Client: My target is a DUF2493 domain-containing protein from Pseudomonadota: MRLLICAGRHYADSGHCRRVLDAFQRAHPVRVLIHGGNRHLGGEIEEWAREQGIDLVRYPPNWQRHGKSAERLRNHFMLRDSRPDVVIALPGGEDTEELLAQARAAGLQTLSLATPNTTHPL

My starting nanobody is: EVQLVESGGGLVQPGRSLTLSCAASGFTFSSYWMGWYRQAPGKQRELVAAIFDEIILYADSVKGRFTISRDNAKNSIYLQMNSLRPEDTALYYCARGAQYNGRDGPVWGQGTQVTVSS

The two are predicted to dock like this:
Amino acid sequence: MRLLICAGRHYADSGHCRRVLDAFQRAHPVRVLIHGGNRHLGGEIEEWAREQGIDLVRYPPNWQRHGKSAERLRNHFMLRDSRPDVVIALPGGEDTEELLAQARAAGLQTLSLATPNTTHPL
Amino acid sequence: EVQLVESGGGLVQPGRSLTLSCAASGFTFSSYWMGWYRQAPGKQRELVAAIFDEIILYADSVKGRFTISRDNAKNSIYLQMNSLRPEDTALYYCARGAQYNGRDGPVWGQGTQVTVSS
């Protein structure tokens, strides 16, 4: 399976990220992990893939060439070039919405993490 | 023998709700991810929702309307479907995921029909 994973730029919970990846790998063996080079989580995602022996593909934005359009253009190229079987969105809200919108328009299966139903912090 | 038995499907009007149930037997329920898939006529089967320990995933088309839950004491999963639309019409399958080592393949139930029509 070719898995694309994305997260918001403020999502930094590496433990939660690993639990999601471990759970998904158990159910759907991943052969290729695709990501956009999230600054805070990109290293953790790549370390996890190396531990599992999974191939990595990274698609960083070209800020120098494209400025404020860099992420949108990267998302378009990433989806076409990497051909993911499934896209998983970790928490990110608006930060991940552009990618998810493009993935849905391309007919890709998109999965989003549910917010935990926490009624009380006790 | 591994068995998955779905129930709760039916004909409902748009905007209404249904709850699907899946009773599992013949395996250690807590050791596997569980999920709901659906297949509309002429379309490929798609994942609707999956539950795996504390991790819950939804297809974007149902997020905010559908809720998956698990009751380990009853070896069951549920799908609460709210605000149903005609495009939710499909045969809904309960599924148990494969194990990592490939010894246990995925298991499917027989499916339960959900039809959303006026």

Where is the site?

Consultant: It spans the target's helical stretch from H16 to A27, the following H28 and P29, and the strand T110 to L113 with neighboring A114 and I88. Numbering runs sequentially along each chain, without an antibody scheme. Every structure and binding outcome here is computed, not measured. Each trial mutates the best design so far, the parent.

Client: The start has no reliable pose to read contacts from. If we make F52→L and L57→T in its CDR2, do we lose affinity?

Consultant: Yes, predicted affinity falls. The pose remains uncertain, so contacts cannot explain why.

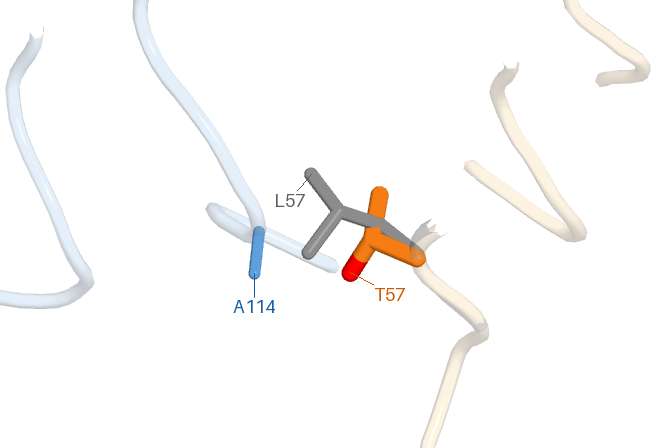
L57→T near target A114, with the old binder overlaid on the new pose (old side chain gray, new orange, target blue). Here and below, any dashes link polar atoms that lie close in one sampled model; only those that persist from model to model count as bonds in the text.

Client: How do W33→Q in CDR1 and A98→M in CDR3 alter the interaction?

Consultant: The predicted interaction is enhanced, and this becomes the parent. A pose emerges: Q33 rests against target R26 and A27, while M98 meets R26 and P29 and forms a backbone hydrogen bond with R26. Either mutation could be responsible.

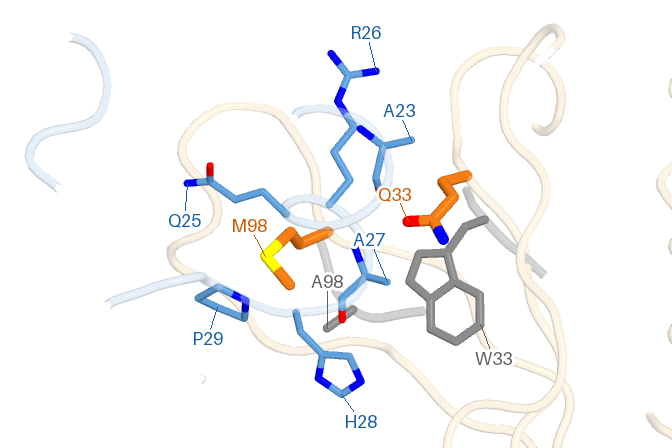
W33→Q and A98→M beside target R26, A27 and P29.

Client: Binder F52 and M98 both touch target R26. Do F52→E and M98→G weaken or strengthen association?

Consultant: Neither, as modelled, so the parent stays. E52 forms a salt bridge with R26, and G98 keeps the backbone bond, which needs no side chain. The charge pair may offset lost packing.

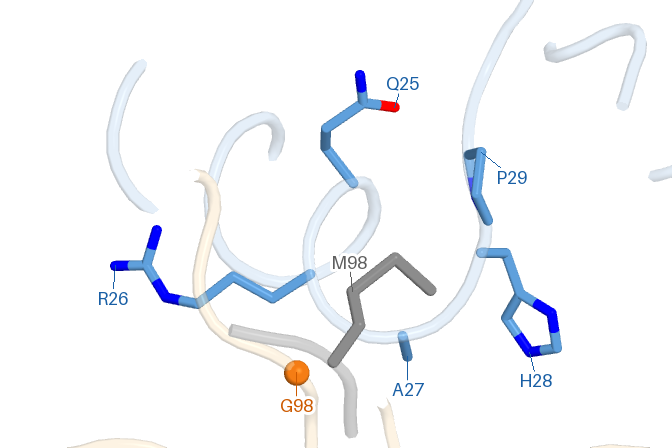
M98→G beside target Q25 through P29.

Client: Binder I55 touches target R19, V20 and A23; L57 touches F24 and L113. I need something at least as good as the parent. Does I55→F with L57→I clear that bar?

Consultant: No, it is predicted to fall short. F55 adds target H16, but the pose shifts, I57 moves to L111, and binder Y37 loses H28. Branching nearer the backbone at 57 may fit poorly.

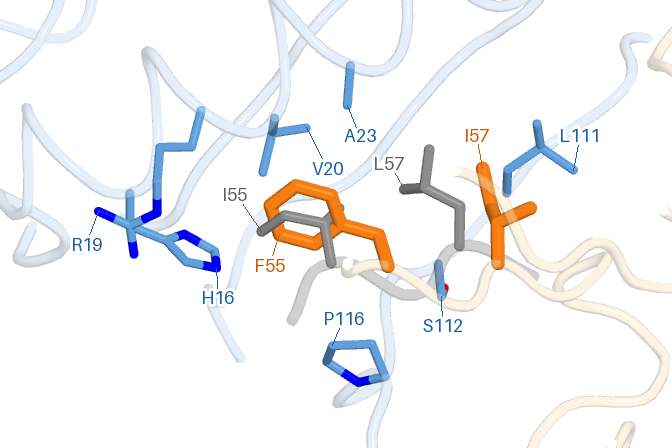
I55→F and L57→I with target H16, R19, V20 and L111.

Client: At those same contacts, is the binder improved by I55→T and L57→F?

Consultant: It appears not; predicted binding worsens, with no dependable pose. Threonine offers less nonpolar surface, and phenylalanine may crowd leucine's space.

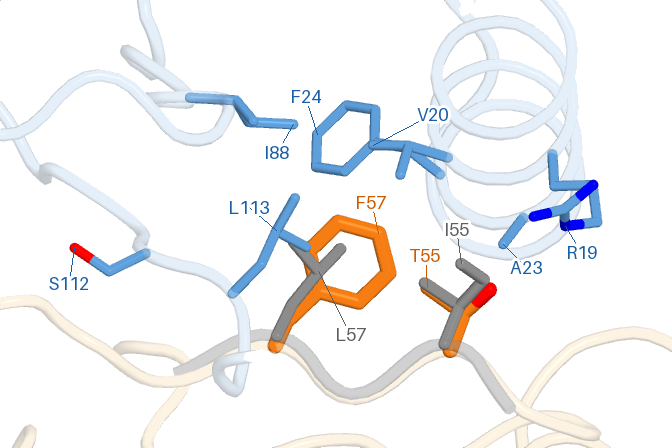
I55→T and L57→F among target V20, F24 and L113.

Client: Binder Y58, next to L57, touches target A114 and bonds backbone to backbone with S112. True or false: with L57→H and Y58→F, it no longer binds as well as the parent.

Consultant: True, it is predicted to bind far less well, and cannot be placed reliably. Polar histidine may suit the greasy F24 and L113 patch poorly.

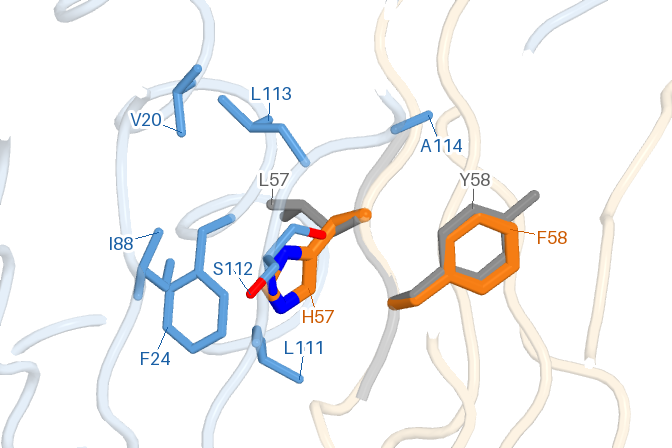
L57→H and Y58→F overlaid on the parent's pose, near target F24, S112 and L113.

Client: Binder E54 pairs with target R19, I56 contacts A114 and bonds to its backbone, and G97 grazes R26. If we make E54→R, I56→V and G97→R, do we lose affinity?

Consultant: Yes, predicted affinity falls sharply, leaving no trustworthy pose. Arginine at 97 might crowd or repel R26, but no mutation is isolated.

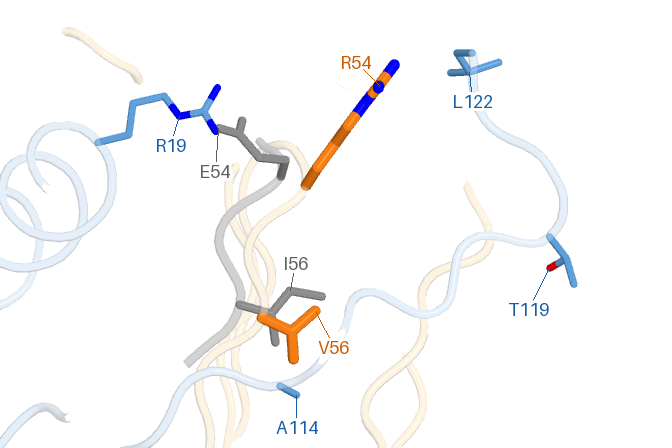
I56→V and E54→R near target R19 and A114.

Client: How do E54→D and L57→V, shortening the residues on target R19 and on F24 and L113, alter the interaction?

Consultant: The computed interaction is diminished. D54 keeps the salt bridge, while V57 touches L111 and L113 but misses F24. Valine may be too short.

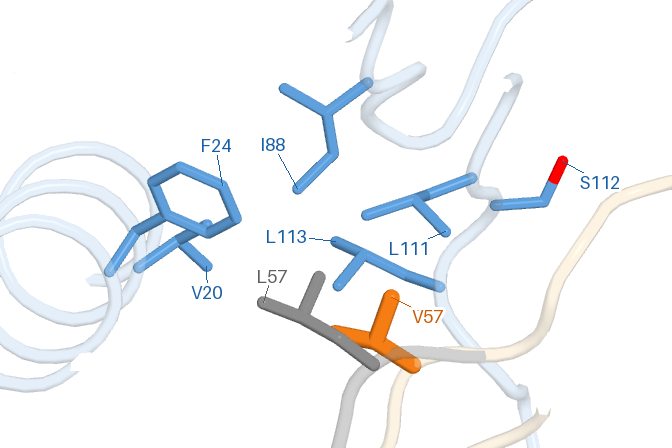
L57→V among target F24, L111 and L113.

Client: Binder Y58 lies on target A114, and M98 on R26 and P29. Do Y58→L and M98→I weaken or strengthen association?

Consultant: Neither, by prediction, so the parent stays. L58 retains A114 and the S112 backbone bond, suggesting the ring is dispensable. In a shifted pose I98 only brushes A27, perhaps compensated by a new salt bridge from binder D53 to R26.

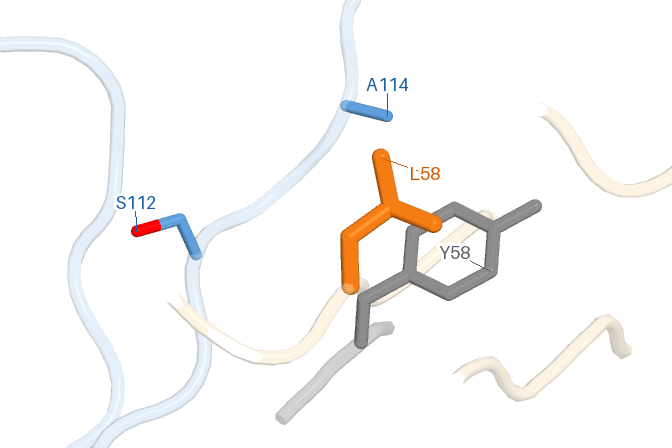
Y58→L beside target S112 and A114.

Client: Binder S31 has no lasting contact, while F52 and I55 lie on the target helix. Does a variant with S31→D, F52→H and I55→L at least match the parent?

Consultant: No, predicted binding falls short. Helix packing may suffer, but the pose is too uncertain to tell.

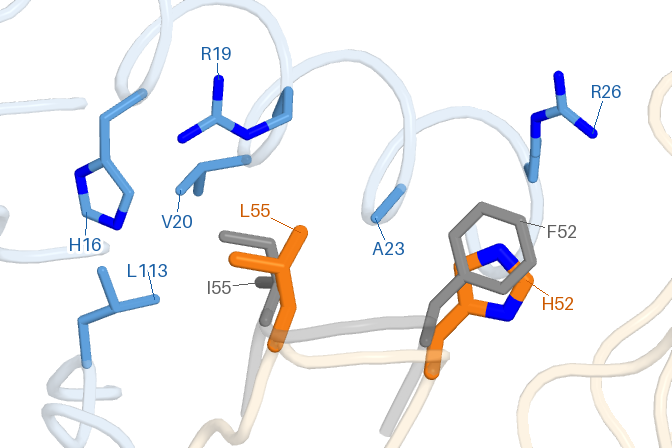
I55→L and F52→H near target R19, A23 and R26.

Client: Binder L57 and Y58 sit along target S112 to A114. Is the design improved by L57→Y and Y58→P?

Consultant: It appears not; predicted binding worsens greatly, without a credible pose. Proline lacks the amide hydrogen used in strand pairing, and tyrosine may be too bulky at 57.

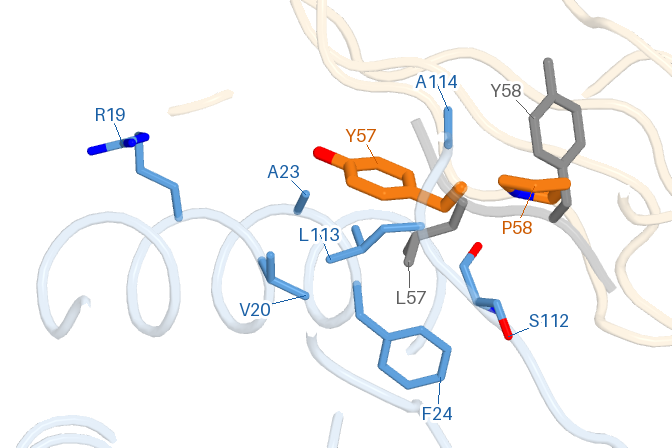
L57→Y and Y58→P overlaid on the parent's pose, near target F24 and S112.

Client: Binder I55 covers target R19, V20 and A23, and G97 skims R26. True or false: with I55→D and G97→S, binding is no longer as good.

Consultant: False; predicted binding is about the same, and the parent stays. D55 hydrogen-bonds to target H16 and takes over the R19 salt bridge from binder E54, while S97 meets A27. Polar contacts apparently can replace packing here.

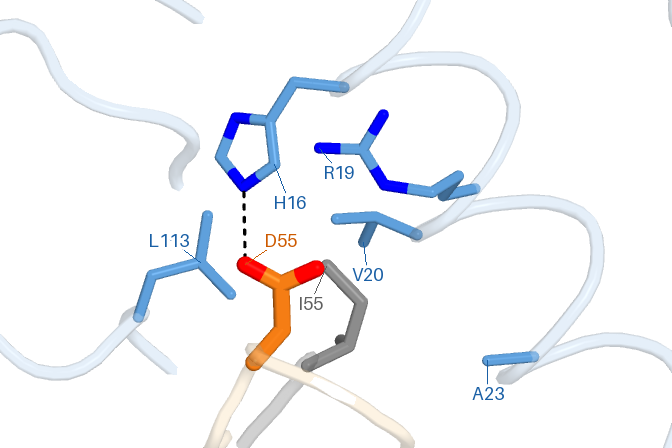
I55→D beside target H16 and R19.

Client: Binder I55 and M98 touch opposite ends of that helical stretch, and P106 grazes target A27. If we make I55→M, M98→W and P106→F, do we lose affinity?

Consultant: Yes, expected affinity falls steeply, and no clear pose remains. The larger rings may crowd the helix end.

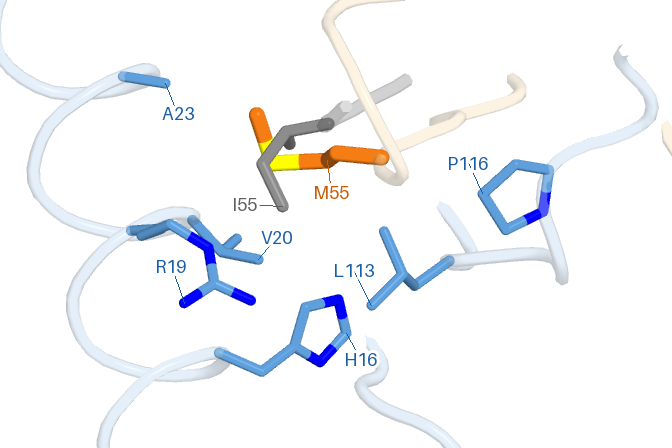
I55→M near target H16, R19 and V20.

Client: Binder E54 pairs with target R19, L57 touches F24 and L113, and G102 has no stable partner. How do E54→F, L57→I and G102→N alter the interaction?

Consultant: The modelled interaction is diminished, and placement is unreliable. Isoleucine at 57 again accompanies a loss, though never alone.

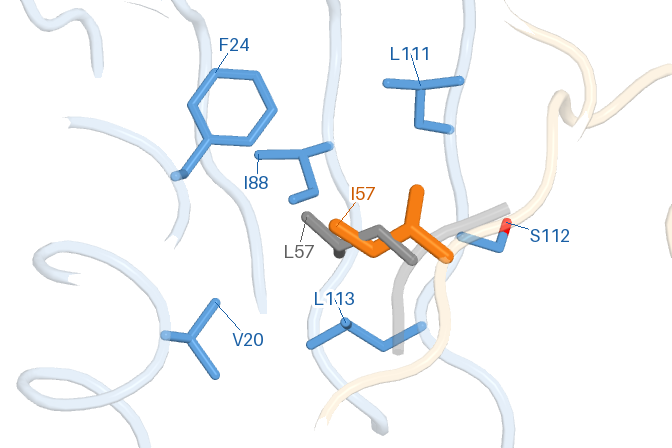
L57→I among target F24, I88 and L113.

Client: Binder Y58 contacts target S112 and A114, while N101 touches nothing consistently. Do Y58→K and N101→R weaken or strengthen association?

Consultant: They strengthen it in the prediction, giving a new parent. K58 keeps the S112 backbone bond, R101 brushes Q52, and binder L57 trades L113 for I88. These small changes do not clearly explain the gain.

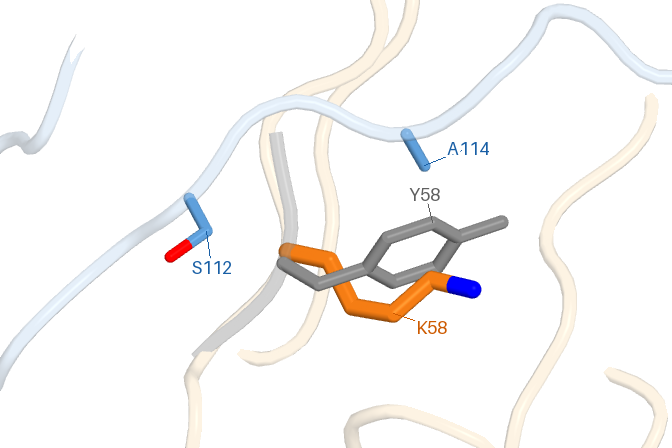
Y58→K beside target S112 and A114.

Client: Binder Q33 now touches target A23 and R26, hydrogen-bonding to A23; E54 pairs with R19; P106 has no regular contact. Does a variant with Q33→M, E54→R and P106→L at least match this parent?

Consultant: Yes, it surpasses it in predicted binding and becomes the parent. M33 lies against R26 and A27, L106 grazes both, and binder Y37 bonds to A27's backbone instead of H28. Nonpolar cover there may outweigh placing R54 near the like-charged R19.

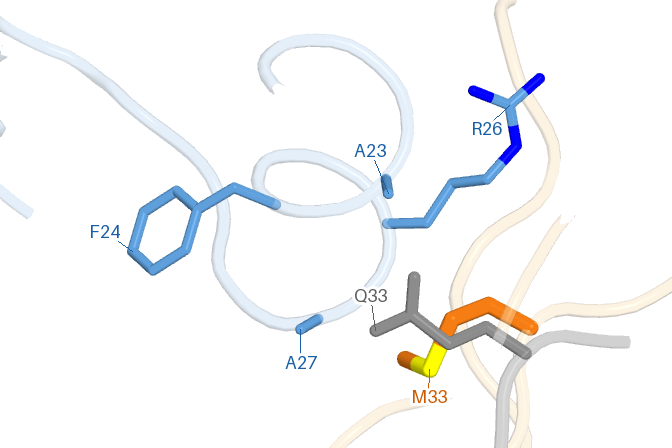
Q33→M beside target A23, R26 and A27.

Client: Binder I55 still covers target R19, V20 and A23, and R101 skims E51 and Q52. Is the design improved by I55→L and R101→Y?

Consultant: It appears not; computed binding is far worse, with no convincing pose. Leucine may fit the helix poorly, though tyrosine could also be responsible.

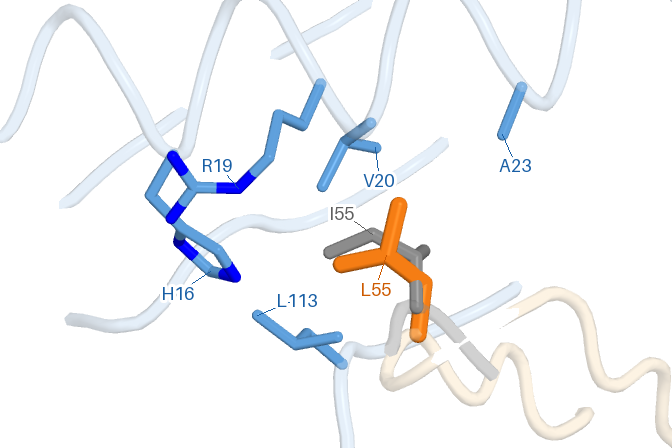
I55→L near target R19, V20 and A23.

Client: Binder F52 touches target A23 and R26, I56 holds A114, and L106 grazes R26 and A27. True or false: with F52→M, I56→M and L106→D, it no longer binds as well.

Consultant: True, it is predicted to bind much less well. In a shifted pose, M52 meets A23, F24 and A27, M56 keeps only its backbone bond, and D106 finds no stable partner. Lost packing on A114 and R26 may contribute.

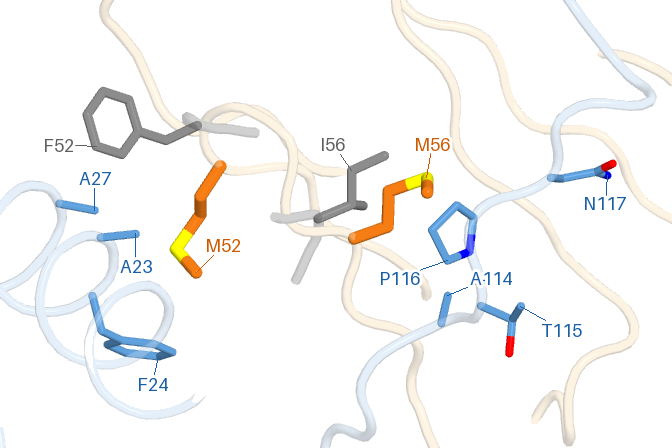
I56→M and F52→M with target A23, F24, A27 and A114.

Client: Which design is best overall?

Consultant: The one carrying W33→M, E54→R, Y58→K, A98→M, N101→R and P106→L. Its predicted binding is far better than the start's, with moderate confidence in the interface: EVQLVESGGGLVQPGRSLTLSCAASGFTFSSYMMGWYRQAPGKQRELVAAIFDRIILKADSVKGRFTISRDNAKNSIYLQMNSLRPEDTALYYCARGMQYRGRDGLVWGQGTQVTVSS

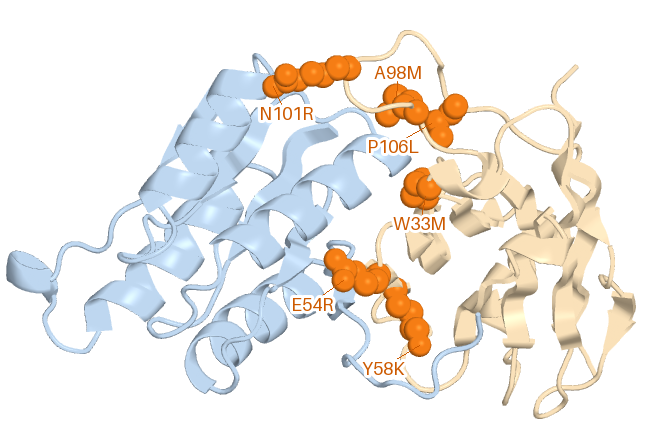
The final complex, target pale blue and binder pale orange, with side chains that differ from the start as orange spheres.

Client: What does this target want from a binder?

Consultant: The predictions favor backbone pairing of binder 56, 58 and 60 with target A114, S112 and T110, alongside a salt bridge from binder D60 to R104. Position 58 accepts tyrosine, leucine or lysine.

Against the target helix, they favor leucine at 57 on F24, and isoleucine at 55, although aspartate can work there by engaging H16 and R19. Around target R26 and A27, the best design uses methionines at 33 and 98 plus F52, though 52 and 98 tolerate some change. A salt bridge from 54 appears optional.

Since mutations always come in groups, the cautions are inferences: avoid proline at 58, very bulky residues at 97 or 98, other uncharged residues at 55, and especially replacing L57, which accompanies a predicted loss every time.